# Fitting a Helical Minibinder to a RelE/ParE Family Toxin

An exposed helix that mixes nonpolar and charged side chains poses a chemical problem: a binder must shield the oily groups from water while leaving the charges solvated or suitably paired. Such a helix formed most of the site on this target, a bacterial type II toxin-antitoxin system RelE/ParE family toxin. All structures and binding effects described here were computed, not measured.

Target sequence: MRLTWSALAIADRLAMFDFIEQENPAAAVRIDTKIELGIRQLLQFPESGRTGRVTGTRELVISGTPYIAAYAVLPDRIRVLRILHGAQIWPHAL

Starting minibinder, 84 residues: MSRAEQEEEIRELFRELADVGRAVKLNEPLSERQLEAARRILAEMDEIDRLLAAYREKFPTRIELFHELRDQVERALKARAAAQ

Structure prediction before any mutation:
């Protein structure tokens, strides 16, 4: 089982880090680390997220953060589609 | 170049690449500025990787994501050129 990242998910994660780092560099590192750990756990437990708002996707609330990973379970991989703050307006397509 | 100036240049590189990556993934036409940034980033990979080396000690996962996104952008731009 492989872990892959869409361009949007990478861009989301980079923007999140930059936004938090401007205010608190230590918090940016802690939150990004929790995202990495939460996503890595999907390799063992692909179904641990809830059924997503967009058909064919799942959503994992990243423990200890306000962020949610939208992802898809594929035969040979987990594909992270987005990393979004729970307060954001959820996109209609991923 | 001071450390602070290097770090700001790196942040700008990340912002530029993320901006291009979003446009590419969303199948949007790239602006002249986005094309310029993409061409520079892809043409200067070795120079950029040397700049990122000191940053990698602090933020290794971010460097891995930068490289992955750069690879995705490169593949997408090659695919667009081949389709013309």
């Amino acid at each position: 089982m492989r872990l892959t990242w869409s361009a949007l998910a990478i861009a989301d994660r980079l923007a999140m880090f930059d936004f938090i780092e401007q205010e608190n560099p230590a918090a940016a590192v802690r939150i990004d680390t929790k995202i990495e750990l939460g996503i890595r756990q999907l390799l063992q437990f692909p179904e641990s997220g809830r059924t997503g708002r967009v058909t064919g996707t799942r959503e994992l609330v990243i423990s200890g953060t306000p962020y949610i990973a939208a992802y898809a379970v594929l035969p040979d991989r987990i594909r992270v589609l987005r990393i979004l703050h729970g307060a954001q307006i959820w996109p209609h397509a991923l | 170049m001071s450390r602070a100036e290097q770090e700001e240049e790196i942040r700008e590189l990340f912002r530029e690449l993320a901006d291009v990556g979003r446009a590419v993934k969303l199948n949007e036409p790239l602006s002249e500025r986005q094309l310029e940034a993409a061409r520079r980033i892809l043409a200067e990979m070795d120079e950029i990787d040397r700049l990122l080396a000191a940053y990698r000690e602090k933020f290794p996962t971010r460097i891995e994501l930068f490289h992955e996104l750069r690879d995705q952008v490169e593949r997408a731009l090659k695919a667009r050129a081949a389709a013309q």

Binder helices 1 and 3 faced the target's nonpolar A7, L8, I10, A11, L14 and F17, along with its acidic D18 and E21. Each mutant was made from the baseline, meaning the best design so far, and compared with it. All replacements were in the binder.

## 1. F14Y/Q72F

The F14Y/Q72F mutant was a far poorer predicted binder. In the baseline, binder F14 rested on target L14, and binder Q72 hydrogen-bonded to the backbone of target W5 and A7. The mutant could not be placed reliably, and the effects of the added hydroxyl and the new ring could not be separated.

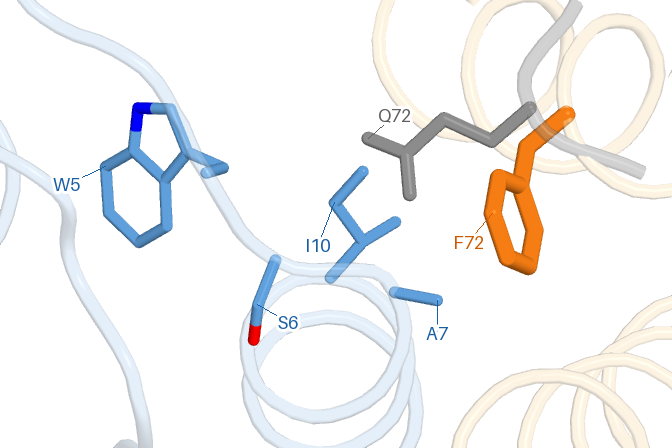
Q72F is shown near target W5, A7 and I10, with the old side chain gray, the new one orange and target residues blue. The close-ups each come from a single predicted structure, whose polar contacts are dashed; the text follows the consensus of the predictions, so the two can differ.

## 2. E68W

E68W was predicted to destabilize the complex severely. Binder E68 had lain against target I10, and no dependable binding geometry emerged with tryptophan. Although a nonpolar ring can suit an isoleucine neighbor, this position may have needed a polar tip.

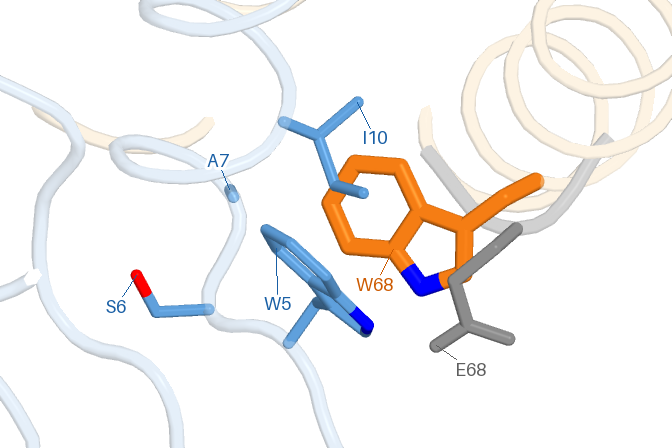
E68W is shown beside target W5, A7 and I10.

## 3. L65P

With L65P, predicted binding was much weaker. Binder L65 had packed against target I10 and R13, whereas the mutant's placement was uncertain. Proline lacks the backbone amide hydrogen that a helix uses, so it probably distorted helix 3 as well as removing leucine's packing.

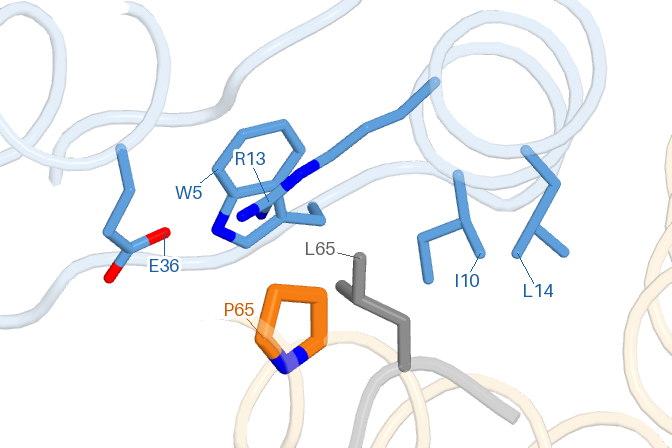
L65P appears among target I10, R13 and L14.

## 4. E68M

The predicted effect of E68M was strongly negative. No reliable complex showed whether methionine preserved the contact with target I10. Since a flexible chain had now fared as poorly as a bulky ring, losing the carboxylate seemed a likelier cause than size alone.

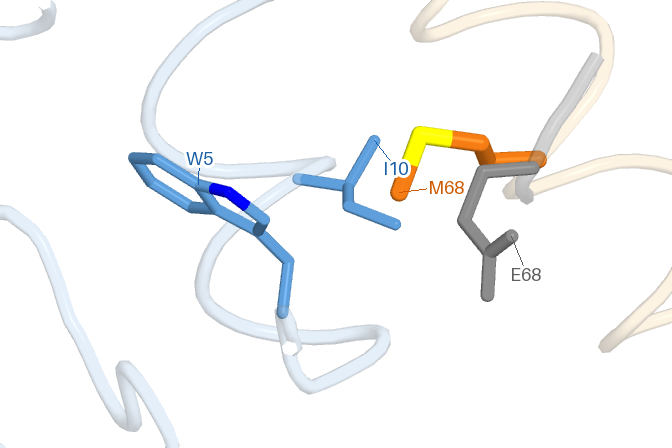
E68M is drawn with target W5 and I10.

## 5. E12Q/L17V

E12Q/L17V was expected to be a stronger binder and became the baseline. Neither helix 1 position had made a steady target contact. Afterward, binder Q12 still made none, and V17 only grazed target L14. Elsewhere, binder Q72 gained packing on target A7, while binder F59 left target F17. These shifts did not clearly explain the gain or assign it to either replacement.

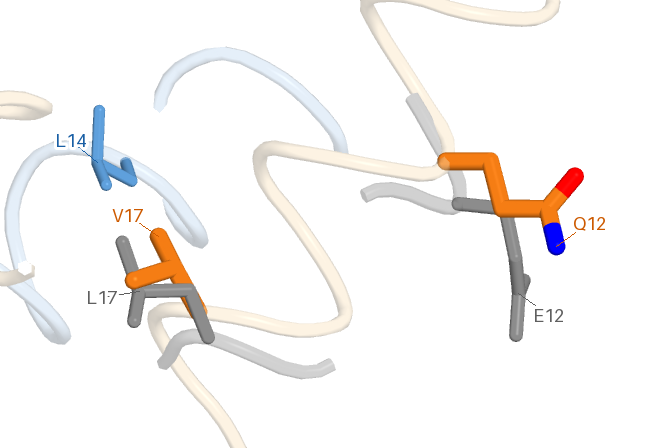
L17V and E12Q are shown with target L14.

## 6. L69F

L69F gave a much poorer predicted binder. Binder L69, on helix 3, had fitted against target A7 and I10, but the mutant had no convincing bound arrangement. Phenylalanine kept the nonpolar character, which suggested that leucine's size and shape also mattered.

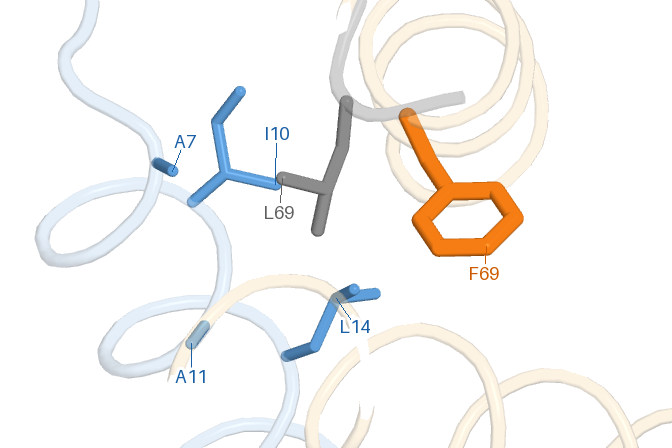
L69F is shown facing target A7, I10, A11 and L14.

## 7. R22K/Q72Y

Predicted binding was far weaker for R22K/Q72Y. Binder R22 had packed on target L8 and A11, hydrogen-bonded to the A11 backbone and formed a salt bridge with target D12, despite lying near target R82. Lysine kept the charge but shortened the reach, while tyrosine removed the backbone-binding amide of binder Q72. The mutant's placement was unreliable, and neither replacement could be singled out.

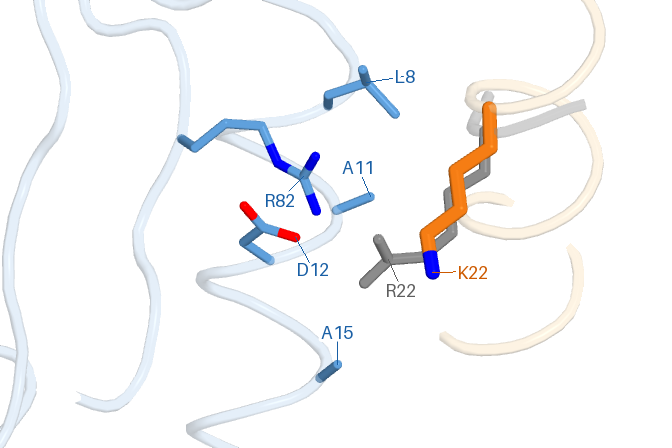
R22K appears near target L8, A11, D12 and R82.

## 8. R62E

R62E had a large negative predicted effect. Binder R62, early in helix 3, had leaned on target F17. No trustworthy complex was obtained, but glutamate plausibly offered less surface to that ring and brought negative charge toward an already acidic region.

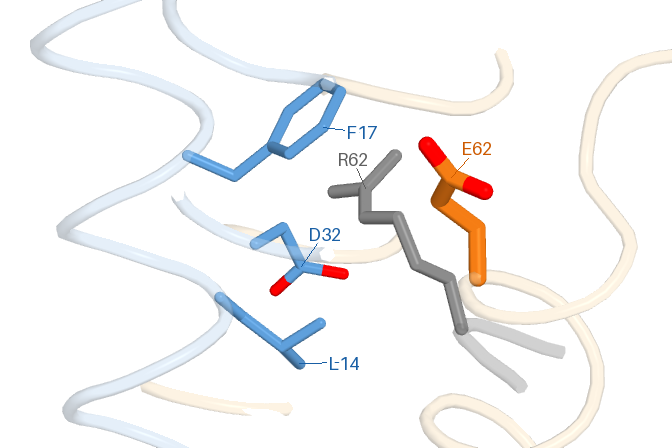
R62E, overlaid on the baseline's pose, is shown with target L14, F17 and D32.

## 9. L26I/E68Y

Together, L26I/E68Y were predicted to destabilize the complex greatly. Binder L26 had contacted target L8, and binder E68 target I10; the new contacts could not be established. The result matched the earlier losses at position 68, although isoleucine's branching near the backbone may also have disturbed helix 1.

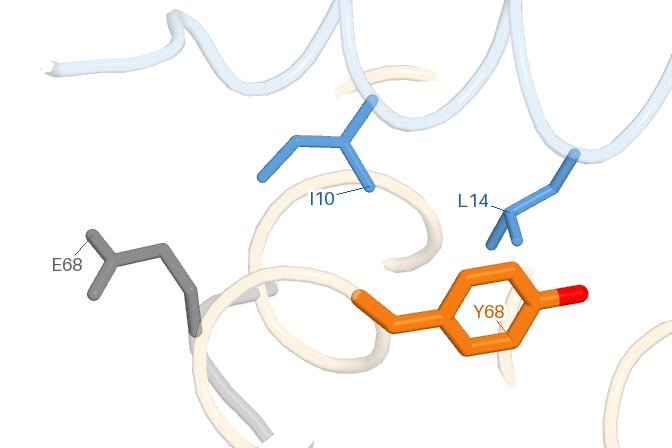
E68Y, superimposed on the baseline's pose, is drawn beside target I10 and L14.

## 10. A18M/R62V

A18M/R62V was expected to be a far weaker binder. Binder A18 had sat against target A11, and binder R62 against target F17. The mutant lacked a well-defined placement. Methionine might have crowded a close approach between helices, valine might have fallen short of the ring, or both.

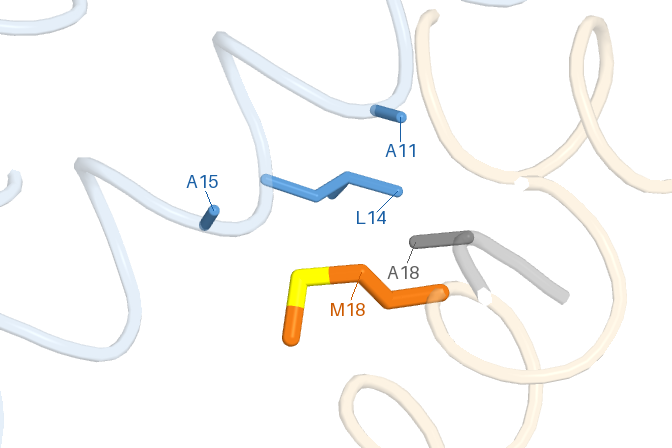
A18M is shown opposite target A11, L14 and A15.

## 11. L69K

L69K made predicted binding much weaker. Leucine's packing on target A7 and I10 gave way to an uncertain arrangement. Burying lysine's charge there would probably be costly, and together with L69F, the result pointed to a need for a nonpolar side chain of moderate size.

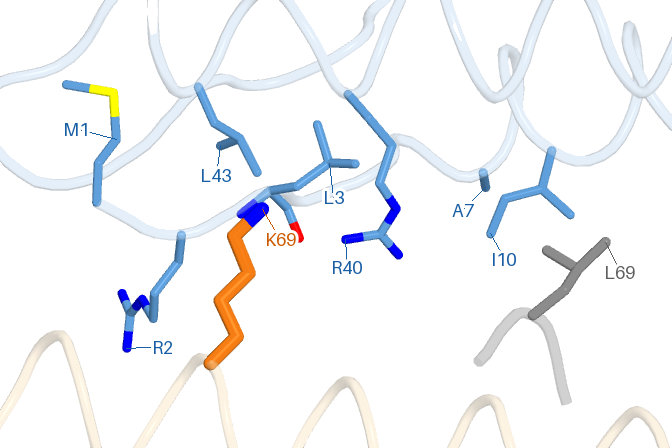
L69K, laid onto the baseline's pose, appears with target residues including A7 and I10.

## 12. F14D/R62F

The F14D/R62F mutant was a far poorer predicted binder. Binder F14 and R62 had covered target L14 and F17, respectively, and no credible complex remained. Aspartate is a poor partner for leucine, but the simultaneous loss of arginine left the cause unresolved.

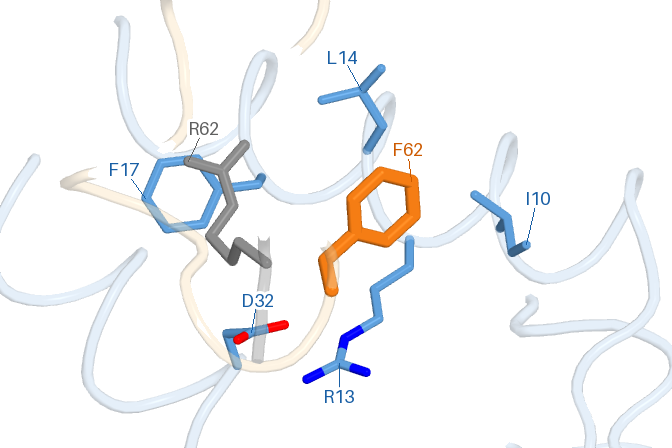
R62F is drawn near target R13, L14, F17 and D32.

## 13. R22Q

For R22Q, the predicted effect was sharply negative. Shorter and neutral, glutamine could not reproduce arginine's salt bridge with target D12, and the mutant could not be positioned with confidence. Arginine's pairing and packing apparently outweighed any repulsion from target R82.

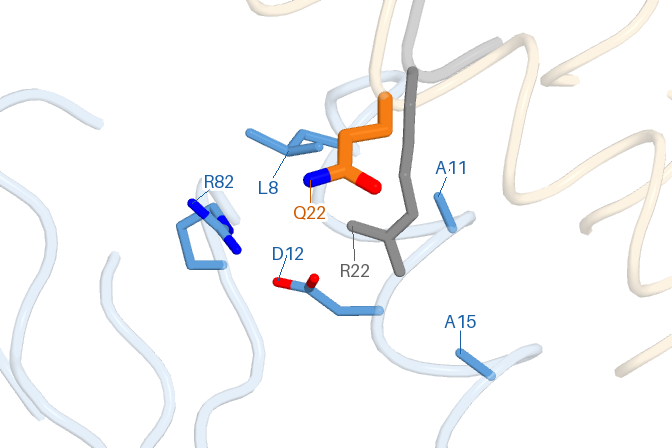
R22Q is shown with target L8, A11, D12 and R82.

## 14. R75A

R75A was predicted to stabilize the complex and joined E12Q/L17V in the baseline. Neither side chain at this helix 3 position touched the target steadily. However, binder T61 gained packing on target F17, and binder R62 gained packing on target L14 and a salt bridge with target E21. Binder L65 lost a contact with target W5. The benefit therefore seemed indirect, perhaps a reseating of helix 3.

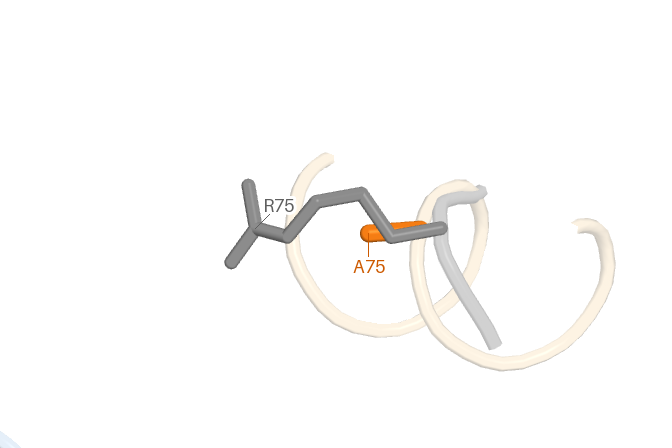
R75A is shown with no target residue close enough to be drawn.

## 15. K25G

K25G produced a better predicted binder and was carried forward. Binder K25, on helix 1, had packed on target A7 and L8 but also lay near the positive target R79. Glycine only brushed A7 and L8. Relief of charge repulsion may have more than repaid the lost packing and glycine's usual cost in a helix.

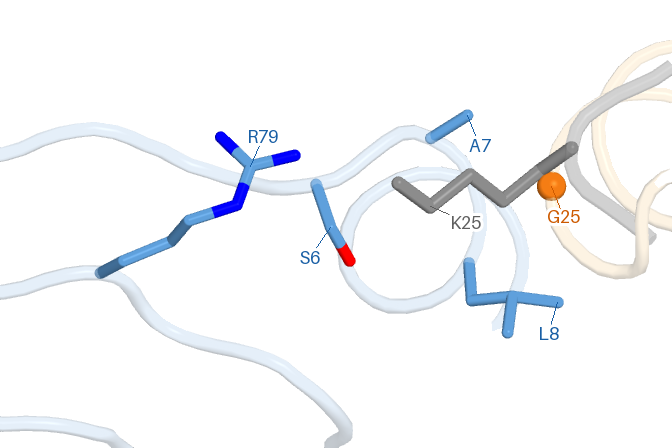
K25G appears beside target A7, L8 and R79.

## 16. Q72V

Q72V left predicted binding essentially unchanged, and the baseline kept glutamine. Binder Q72 had packed on target A7 and hydrogen-bonded to the backbone of target W5 and A7, whereas valine scarcely reached A7. Those bonds apparently gave little net benefit, perhaps because forming them meant giving up bonds to water.

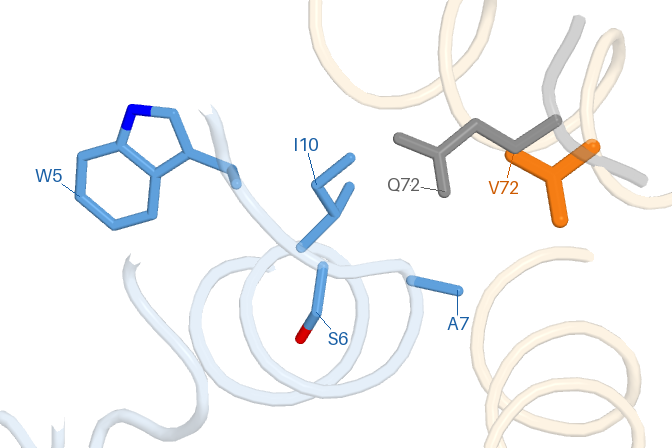
Q72V is drawn with target W5, S6, A7 and I10.

## 17. Q72D

Q72D was expected to be a much weaker binder. Like valine, aspartate lost the backbone hydrogen bonds and only skimmed target A7, so the difference probably lay in placing a charge near backbone carbonyls. Binder R62 also lost its salt bridge with target E21, and binder R22 and L65 lost packing on target L8 and L14, respectively. New contacts from binder V17 to target L14, and from binder F59 and P60 to target F17, evidently did not compensate.

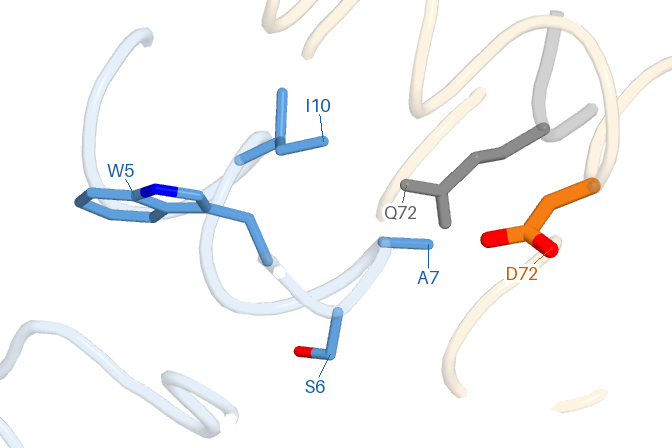
Q72D is shown near target W5, S6, A7 and I10.

## 18. R15N/G25I

The predicted effect of R15N/G25I was heavily negative. Binder R15 had packed and formed a salt bridge with target D18, while binder G25 lightly touched target A7 and L8. No reliable arrangement was found for the mutant. The lost charge pair, the added bulk or both could have been responsible.

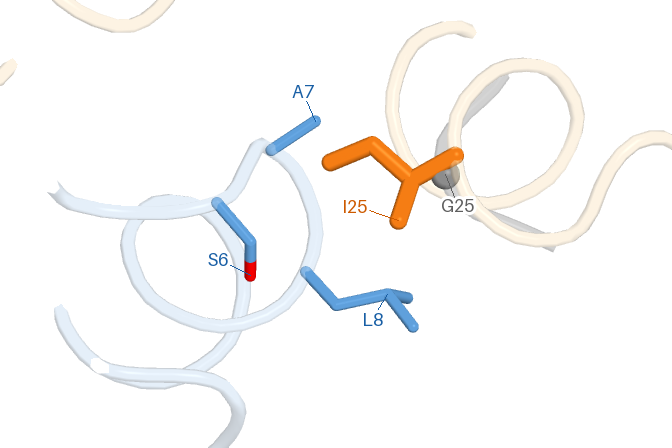
G25I, overlaid on the baseline's pose, appears with target S6, A7 and L8.

## 19. G21M/R22W

G21M/R22W was predicted to destabilize the complex markedly. Binder M21 packed on target A7, which glycine had hardly reached. Binder W22 kept contact with target L8 and added A11 and A15, but a hydrogen bond replaced the salt bridge with target D12. Binder Q72 also lost its bond to the target A7 backbone. Added packing apparently failed to offset crowding or lost charge pairing, though neither replacement was tested alone.

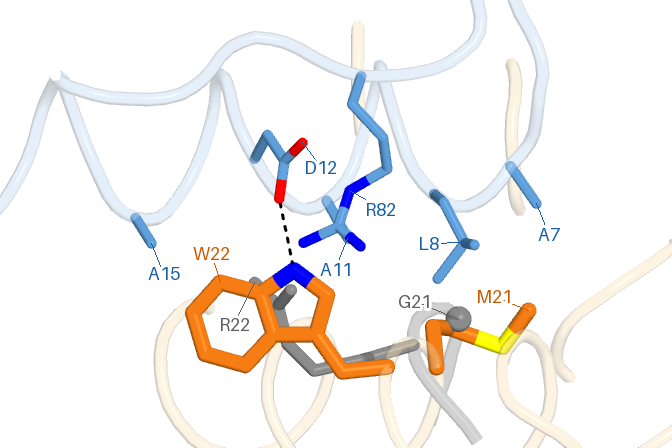
R22W and G21M are shown against target A7, L8, A11, D12 and A15.

## What the target wants from a binder

The best design was E12Q/L17V/K25G/R75A, a far better predicted binder than the start, with a confidently modelled interface.

Final sequence: MSRAEQEEEIRQLFREVADVGRAVGLNEPLSERQLEAARRILAEMDEIDRLLAAYREKFPTRIELFHELRDQVEAALKARAAAQ

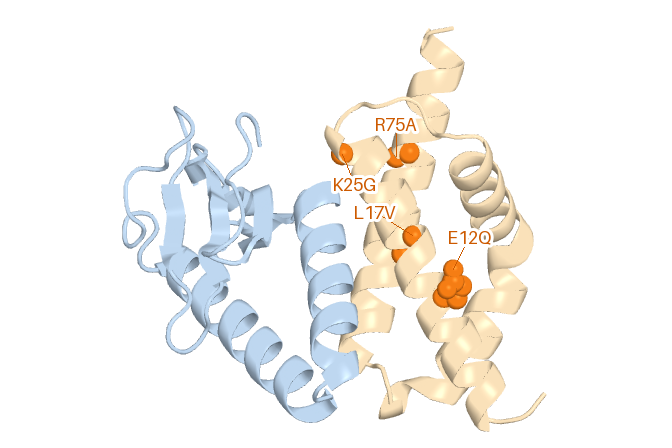
The final complex is shown with the target pale blue, the binder pale orange and the side chains that differ from the start as orange spheres.

The predictions favored keeping a closely fitted nonpolar center. On binder helix 1, aromatic F14, small A18 and aliphatic L26 covered target L14, A11 and L8. On helix 3, the leucines L65 and L69 together covered target A7, I10, A11, R13 and L14. Single replacements supported these two leucines, whereas the helix 1 trio was changed only in double mutants.

Around that center, they favored long, positive side chains facing the target's acids: binder R22 with target D12, binder R15 with target D18, and binder R11 and R62 with target E21. Of these, only R22 and R62 were tested alone. Glutamate was preferred at binder position 68, beside target I10, while position 72 accepted neutral glutamine or valine.

The predictions disfavored proline at binder position 65, phenylalanine or lysine at 69, large nonpolar groups at 68, acids at 62 or 72, and loss of arginine at 22. The favored changes lay outside the main contacts, and mostly trimmed side chains or removed charges that had no partner on the target.